The target is a DUF551 domain-containing protein from Enterobacterales, and the sequence shown may be only one domain of it. DUF marks a domain of unknown function.

Target sequence: MSEWIKCSERMPELKQEVLCVNEWGDYEAALYDVGYIPGPPFFATSAGEFHPTHWMPLPEPPEENQG

The binder is a nanobody, a single antibody domain that reaches its target mainly through three loops, CDR1, CDR2 and CDR3. Both chains are numbered sequentially from their first residue.

Starting binder sequence: EVQLLESGGGLVQAGDSLRLSCAASGRDFSKHDIGWFRQAPGKEREFVAAIRRILGVTYYADSVKGRFTISRDNAKNTVYLQMNSLKPEDTAIYYCAAEDPDSYDYYDYQGAFAYWGQGTQVTVSS

Folding the sequences together gives this model.
Amino acid sequence: MSEWIKCSERMPELKQEVLCVNEWGDYEAALYDVGYIPGPPFFATSAGEFHPTHWMPLPEPPEENQG
Amino acid sequence: EVQLLESGGGLVQAGDSLRLSCAASGRDFSKHDIGWFRQAPGKEREFVAAIRRILGVTYYADSVKGRFTISRDNAKNTVYLQMNSLKPEDTAIYYCAAEDPDSYDYYDYQGAFAYWGQGTQVTVSS
């Protein structure tokens, strides 16, 4: 089983795809990334920047969907 | 390599909306990150919005957040820029650009985009 990682203890690697959750219990799939202007890395989602408390690596897709 | 063609520009009044389209042809459109940039007369080209191929994550310049929305339709090989609440300072030639997927190791903000369209003019009158 994957375990939640606290953002306060360890951040993902750049370009890592993650599942993350904020203090309100909202879950998002995100890319840990730098933007298109200078700044620190952040959790990017399809709806913009997300501010989670915890993250975990996204599981690999099912084998039938792997290219 | 990918070829890009912008459309949807025009002359509008402040407060109006426009939707720009960036139609792509060539290899593997779905494997490129796509961005919109703009250049007003006498100014440097600036970043507007981008959408990555991974998770469809989106990025916006502060000047357009809340007003512009980028989206991607891989079935149509097209990226859209929905521009709402347009202001005269949005007047520019708008370019779509594609990031070379082989430029994986370093994120050079504007230098990472290798393929550019010819641009579409957006003019917002007061």

The site on the target has two parts. One is a set of strands carrying Lys15, Glu17, Ala29, Ala30, Leu31, Asp33, Phe42, Ala44 and Thr45. The other is a loop running from Val34 to Pro41, with Tyr36 exposed near its middle. In the starting model, the binder's CDR2 lies across the strands, while its CDR3 and framework residue Phe47 gather around target Tyr36.

All structures and binding outcomes here are computed; none has been measured in a laboratory. Each trial is compared with the reference, meaning the best design so far, which at first is the starting binder. A substitution is written as old residue, position, new residue.

Problem: Trial 1 makes R52P + I54V + T58I, all in CDR2. In the reference, Arg52 forms a salt bridge with target Asp33, hydrogen-bonds to target Tyr36 and lies against it, though it also sits near the like-charged Lys15. Ile54 rests on target Glu17, and Thr58 only grazes Thr45 and Ser46. Report the expected binding outcome relative to the reference.

Solution: Likely much impaired relative to the reference, which stays as it is. The model no longer places the binder with confidence, so there are no new contacts to read. Proline has no charge to pair with Asp33, which may explain part of the loss, but the three substitutions are not separated.

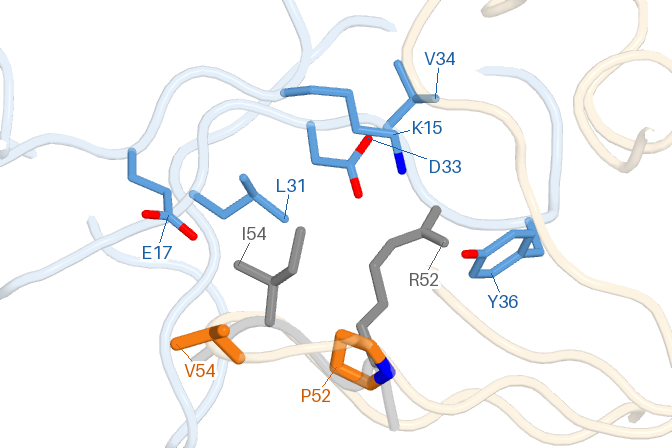
Close-up of R52P + I54V, with the old side chains in gray, the new ones in orange, and target residues including Lys15, Glu17, Asp33 and Tyr36 in blue. Dashes in these pictures mark polar contacts in a single prediction; the text follows the consensus of the predictions, so the two can differ.

Problem: Trial 2 makes Y104W in CDR3, where Tyr104 has only a marginal contact with target Lys15. How would you describe the impact on binding?

Solution: Negligible, most likely, so the reference is kept. Trp104 now lies against Lys15 more fully. The larger aromatic surface gains contact, but probably at a spot that adds little to the predicted binding.

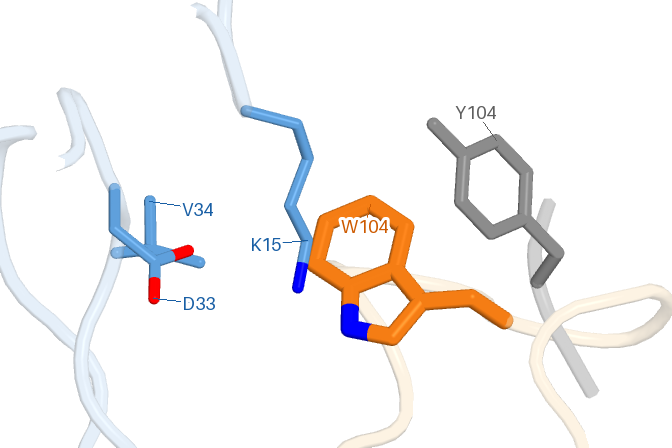
Close-up of Y104W, with target residues Lys15, Asp33 and Val34.

Problem: Trial 3 makes G56H + T58S in CDR2 and Y107E in CDR3. Gly56 and Thr58 sit at the margin, near target Ser46, with Thr58 also near Thr45. Tyr107 lies against Val34 and Tyr36. Claim: this variant is a better binder than the reference. Agree or disagree?

Solution: Disagree; the two are predicted to be about equal, and the reference does not change. His56 and Ser58 keep the same marginal contacts, while Glu107 has no lasting one. The packing by Tyr107 therefore seems dispensable, unless another of the substitutions makes up for its loss.

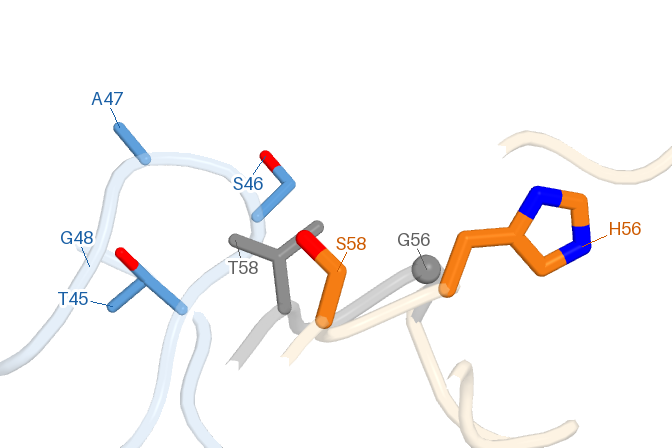
Close-up of G56H + T58S, with target residues Thr45, Ser46, Ala47 and Gly48.

Problem: Trial 4 makes Y107E alone, again removing the aromatic ring that lies on target Val34 and Tyr36. Does it impair binding to the target?

Solution: No; binding is predicted to be left intact, and the reference stands. Glu107 again finds no stable partner on the target. With nothing else altered, this supports the view that the contact made by Tyr107 contributes little, perhaps because other binder residues already cover Tyr36.

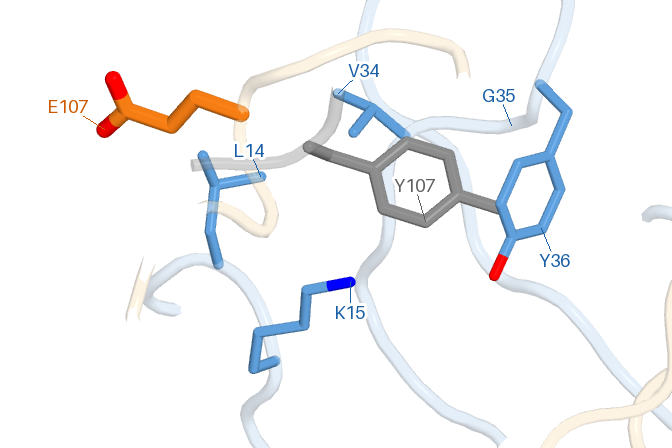
Close-up of Y107E, with target residues Leu14, Lys15, Val34, Gly35 and Tyr36.

Problem: Trial 5 makes D33L in CDR1, Y59R in CDR2 and Y109A in CDR3. The binder's Asp33 makes slight contact with target Tyr36. Tyr59 hydrogen-bonds to the target's own Asp33 and packs among Gly35, Tyr36, Phe42 and Ala44. Tyr109 covers Tyr36, Ile37 and Pro38. Could D33L + Y59R + Y109A cost the binder some of its grip?

Solution: Yes, the predicted grip loosens greatly, and the reference is retained. No reliable placement remains from which to read contacts. Two aromatic side chains disappear from a largely nonpolar area, a plausible cause, though the trial cannot say which substitution matters most.

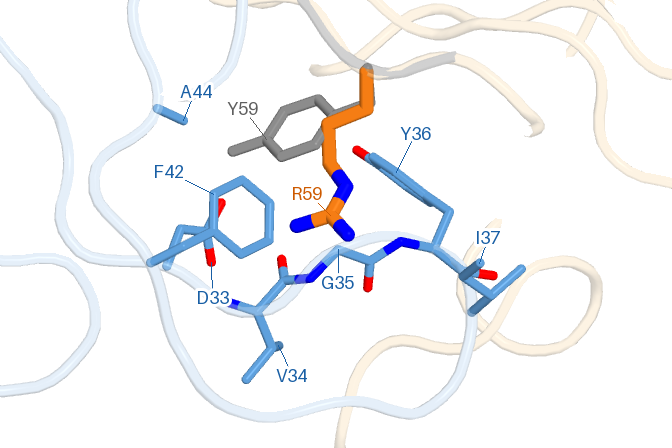
Close-up of Y59R, with the variant laid onto the earlier design's pose and target residues including Asp33, Tyr36, Phe42 and Ala44.

Problem: Trial 6 makes Y109H in CDR3, replacing the tyrosine that lies on target Tyr36, Ile37 and Pro38. Report the expected binding outcome relative to the reference.

Solution: Likely comparable to the reference, which carries on unaltered. His109 keeps contact with Tyr36 and exchanges Ile37 and Pro38 for Val34. Histidine is smaller but still aromatic, which may be enough at this position.

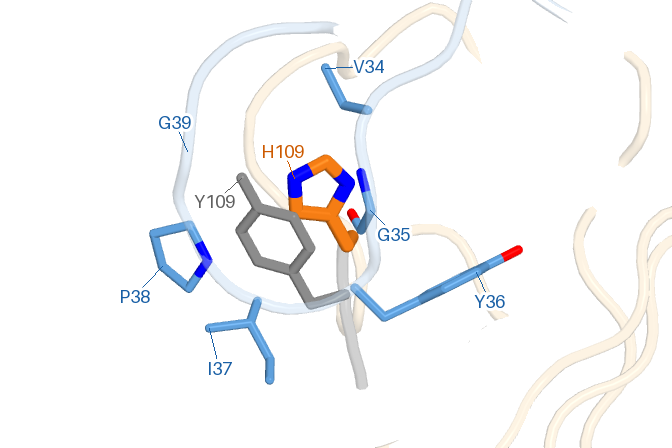
Close-up of Y109H, with target residues Val34 to Gly39.

Problem: Trial 7 makes L55S in CDR2. Leu55 rests on a nonpolar patch of the target formed by Ala29, Ala30 and Leu31. How would you describe the impact on binding?

Solution: Strongly negative, most likely; the reference remains in place. The model loses its confident fit altogether. Since this is the only substitution, the loss belongs to it: serine is small and polar, and probably cannot replace the greasy contact leucine makes with this patch.

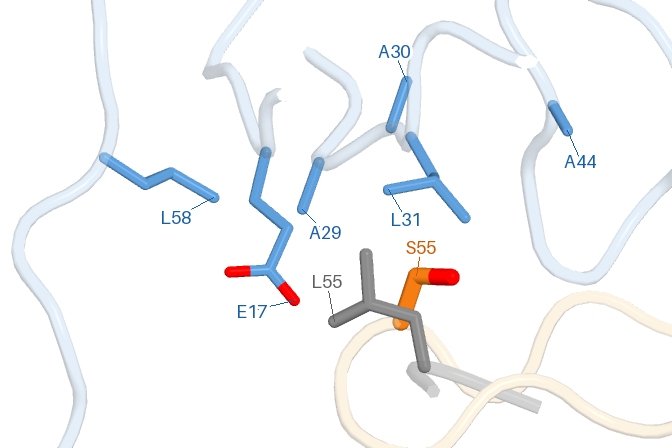
Close-up of L55S, with target residues including Glu17, Ala29, Ala30 and Leu31.

Problem: Trial 8 makes Y59H in CDR2 and Y107F in CDR3. Tyr59 bonds to target Asp33 and packs on Gly35, Tyr36, Phe42 and Ala44; Tyr107 touches Val34 and Tyr36. Claim: the Y59H + Y107F variant is a better binder than the reference. Agree or disagree?

Solution: Disagree; it is predicted to bind far worse, and the reference is not replaced. The variant has no trustworthy pose. Position 107 tolerated a more drastic substitution, to glutamate, so suspicion falls on the smaller, more polar His59, but the pair is not tested apart.

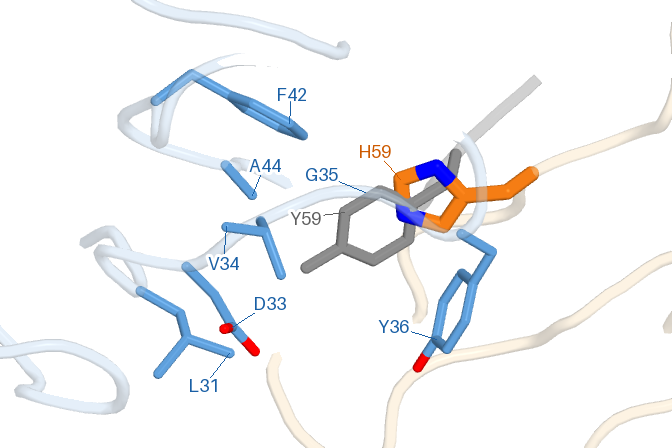
Close-up of Y59H, with target residues including Asp33, Tyr36, Phe42 and Ala44.

Problem: Trial 9 makes R53H in CDR2. Arg53 has no lasting contact with the target. Does it impair binding?

Solution: No, it is predicted to improve binding, so R53H enters the reference. His53 has no lasting contact either. The modelled interface offers no explanation for the gain, and it is safer to leave the cause open.

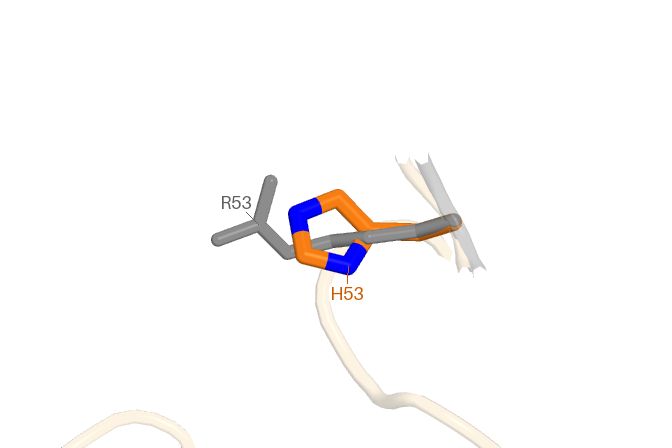
Close-up of R53H, where no target residue is close enough to be drawn.

Problem: Trial 10 makes R52W in CDR2 and E99S + F113Y in CDR3. Arg52 pairs with target Asp33 and engages Tyr36; Glu99 hydrogen-bonds to Tyr36, and Phe113 packs on it. Could these substitutions cost the binder some of its grip?

Solution: Yes, a large loss of grip is predicted, and the reference is unchanged. The new side chains cannot be placed with confidence. Tryptophan is bulky and uncharged, so it cannot keep the salt bridge to Asp33; that may contribute, but E99S and F113Y are also in play.

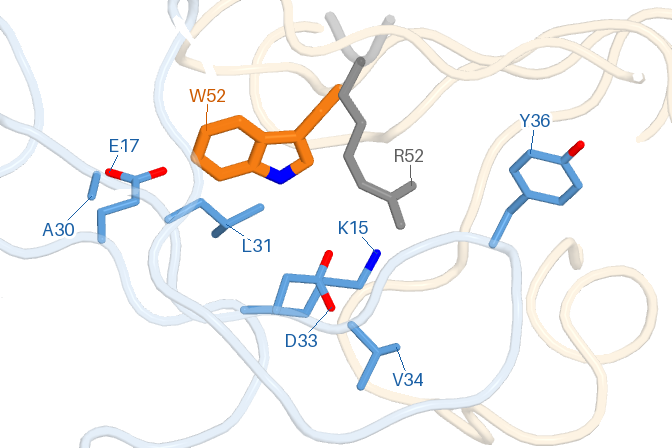
Close-up of R52W, with target residues including Lys15, Leu31, Asp33 and Tyr36.

Problem: Trial 11 makes V57I + Y59L in CDR2 and Y106R in CDR3. Val57 packs on target Leu31, Ala44 and Thr45. Tyr59 has its hydrogen bond to Asp33 and its packing around Tyr36 and Phe42. Tyr106 rests on Leu14. Report the expected binding outcome relative to the reference.

Solution: Likely far weaker than the reference, which holds its place. No dependable set of contacts survives. Leucine is nonpolar but cannot form tyrosine's side-chain hydrogen bond to Asp33, one possible reason among three untested ones.

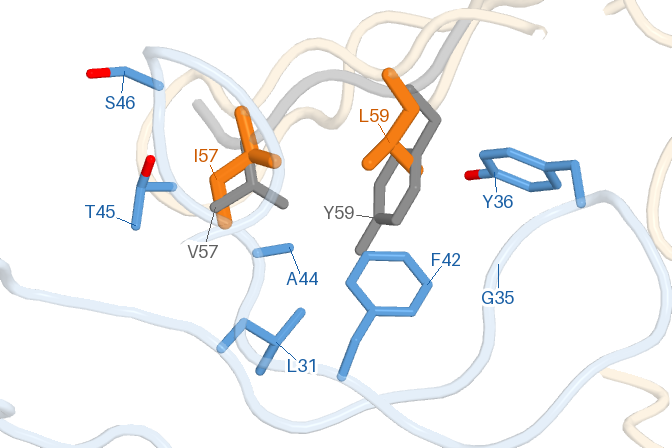
Close-up of V57I + Y59L, with target residues including Leu31, Tyr36, Phe42 and Ala44.

Problem: Trial 12 makes I54Q in CDR2, where Ile54 sits against target Glu17. How would you describe the impact on binding?

Solution: Negligible, most likely, and the reference keeps Ile54. Yet the contacts change: Gln54 hydrogen-bonds to Glu17 and to the backbone of Lys15, and packs on Glu17 and Leu31. Elsewhere, Arg52 gains a bond to the backbone of Val34, while Thr58 loses a backbone-to-backbone bond with Thr45 and Tyr106 leaves Leu14. A polar side chain suits this polar spot, but the gains may be offset by the losses.

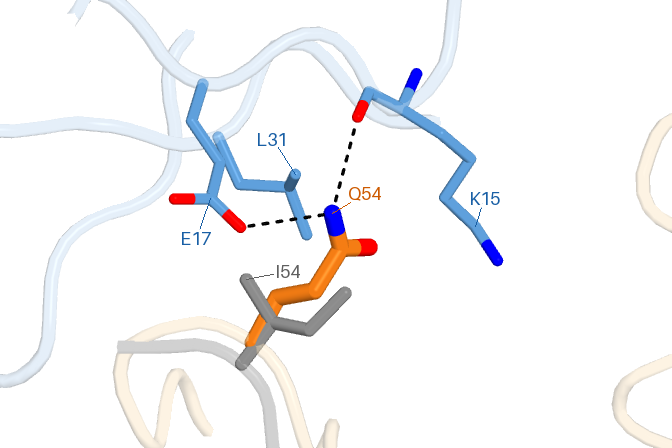
Close-up of I54Q, with target residues Lys15, Glu17 and Leu31.

Problem: Trial 13 makes R52K + Y59K in CDR2. Arg52 pairs with target Asp33 and engages Tyr36; Tyr59 also bonds to Asp33 and packs on Gly35, Tyr36, Phe42 and Ala44. Claim: this variant is a better binder than the reference. Agree or disagree?

Solution: Disagree; it is predicted to bind far worse, and the reference survives. The modelled complex is no longer well defined. Lys52 keeps the positive charge, so charge alone does not rescue the pair. Lys59 puts a charged, non-aromatic chain where a ring had packed, a likely but unproven source of trouble.

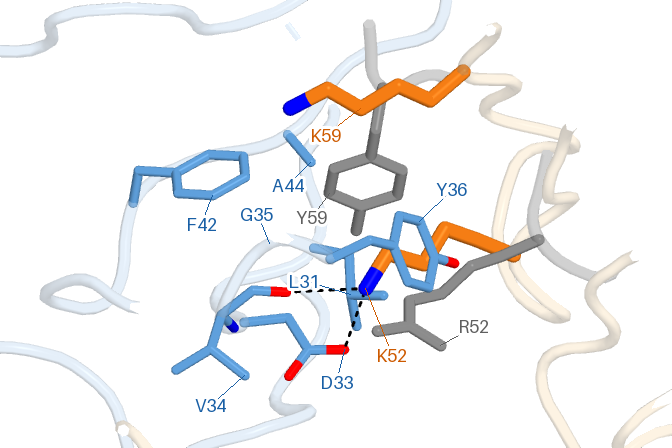
Close-up of R52K + Y59K, with target residues including Leu31, Asp33, Tyr36 and Phe42.

Problem: Trial 14 makes I54Q + V57I + T58P in CDR2. Ile54 rests on target Glu17, and Val57 on Leu31, Ala44 and Thr45. Thr58 bonds backbone to backbone with Thr45, and through its side chain to the backbone of Ser46. Does the combination impair binding?

Solution: No, it is predicted to improve binding, and all three substitutions join the reference. Gln54 bonds to Glu17 and the Lys15 backbone, as it does alone. Ile57 keeps the contacts of Val57, and Pro58 gives up both hydrogen bonds but packs on Ser46. Since I54Q alone is about neutral, the gain probably needs V57I, T58P or the combination; which one is unknown.

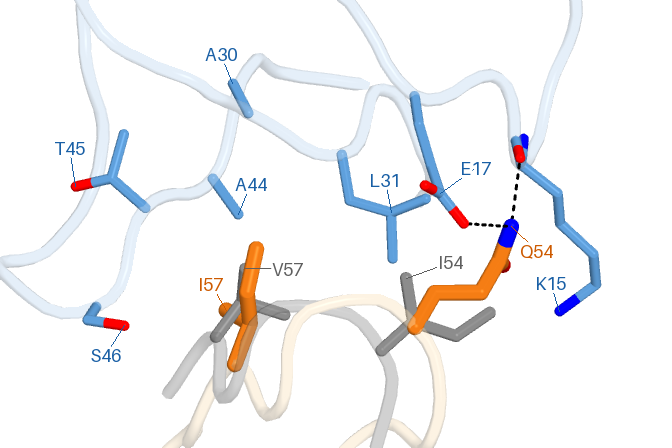
Close-up of I54Q + V57I, with target residues including Lys15, Glu17, Leu31, Ala44 and Thr45.

Problem: Trial 15 makes Q54I + P58L in CDR2 and F113I in CDR3. Gln54 bonds to target Glu17 and the Lys15 backbone, Pro58 packs on Ser46, and Phe113 packs on Tyr36. Could this cost the binder some of its grip?

Solution: Yes, the predicted grip loosens severely, and the reference is left alone. The model gives no firm placement. Isoleucine at 54 served earlier designs well enough, so its return alone seems an unlikely full explanation. Losing the aromatic ring at 113 or the proline at 58 may matter more, but the trial does not tell them apart.

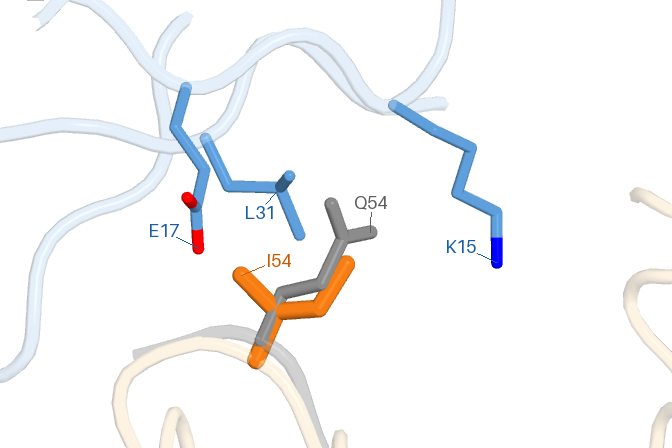
Close-up of Q54I, with target residues Lys15, Glu17 and Leu31.

Problem: Trial 16 makes H32R in CDR1, at a residue with no lasting target contact. Report the expected binding outcome relative to the reference.

Solution: Likely comparable to the reference, which retains His32. Arg32 also stays clear of the target. Small shifts appear elsewhere: Arg52 now touches Lys15, and Tyr109 loses its contact with Val34 and its bond to the Gly39 backbone. The added charge probably lies too far from the target to matter much.

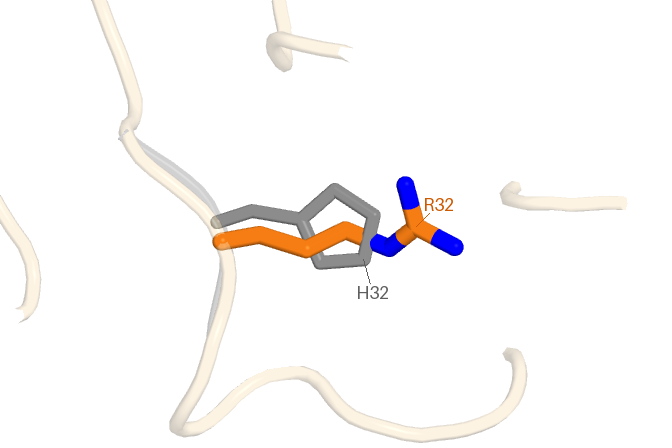
Close-up of H32R, where no target residue is close enough to be drawn.

Problem: Trial 17 makes S103Y + Y109P in CDR3. Ser103 does not steadily touch the target. Tyr109 packs on Val34, Ile37 and Pro38, and bonds to the backbone of Gly39. How would you describe the impact on binding?

Solution: Positive, most likely, and both substitutions are carried forward. Tyr103 still makes no lasting contact. Pro109 packs on Tyr36 and Pro38 but gives up the bond to Gly39. Nearby, Glu99 now packs on Tyr36, and Tyr106 moves from Leu14 to Pro41. Proline's rigidity may suit this loop, but the two substitutions are not separated.

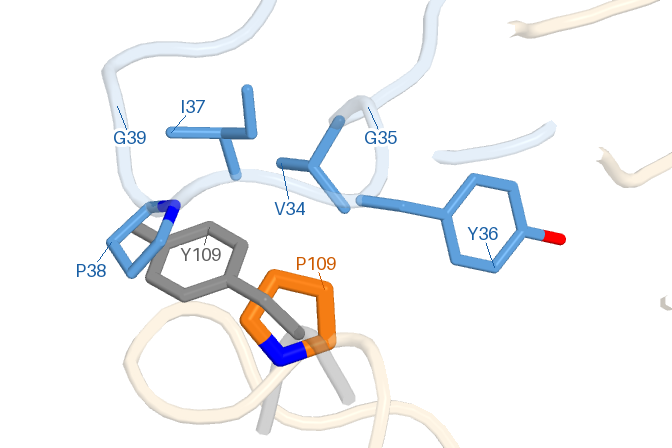
Close-up of Y109P, with target residues Val34 to Gly39.

The reference after trial 17 is the best design overall. It carries R53H, I54Q, V57I, T58P, S103Y and Y109P, and is predicted to bind far better than the starting binder, with moderate confidence in the modelled interface.

Final binder sequence: EVQLLESGGGLVQAGDSLRLSCAASGRDFSKHDIGWFRQAPGKEREFVAAIRHQLGIPYYADSVKGRFTISRDNAKNTVYLQMNSLKPEDTAIYYCAAEDPDYYDYYDPQGAFAYWGQGTQVTVSS

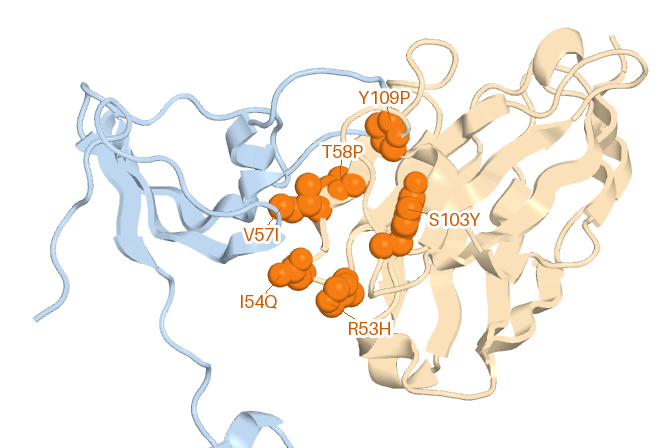
The whole final complex, with the target in pale blue, the binder in pale orange, and the side chains that differ from the start as orange spheres.

What does this target want from a binder? The predictions favor a CDR2 that carries most of the interface. The clearest requirement is a greasy side chain at 55, against target Ala29, Ala30 and Leu31: serine there, tested alone, is predicted to be very costly. Position 57 also faces a nonpolar patch, and valine or isoleucine fits it.

Arginine at 52 and tyrosine at 59 both engage target Asp33 and Tyr36. Every variant that replaces either one is predicted to be far worse, including lysine at both, so keeping them is the cautious choice. Each replacement came with other substitutions, however, so neither residue's share is proven. The same caution covers Phe113, which packs on Tyr36.

At 54, glutamine can bond with Glu17 and the Lys15 backbone, but alone it brings no predicted gain. Proline at 58 and at 109 appears in improved combinations, without being isolated. Position 109 also accepts histidine, while alanine appears there only in a failed combination.

Some positions are forgiving: 107 takes glutamate, 104 takes tryptophan and 32 takes arginine with little predicted effect. Histidine at 53 helps without touching the target, a reminder that contacts do not explain everything. Above all, the predictions advise against putting a small polar residue on the Ala29 to Leu31 patch, and against disturbing Arg52 or Tyr59 without testing each change alone.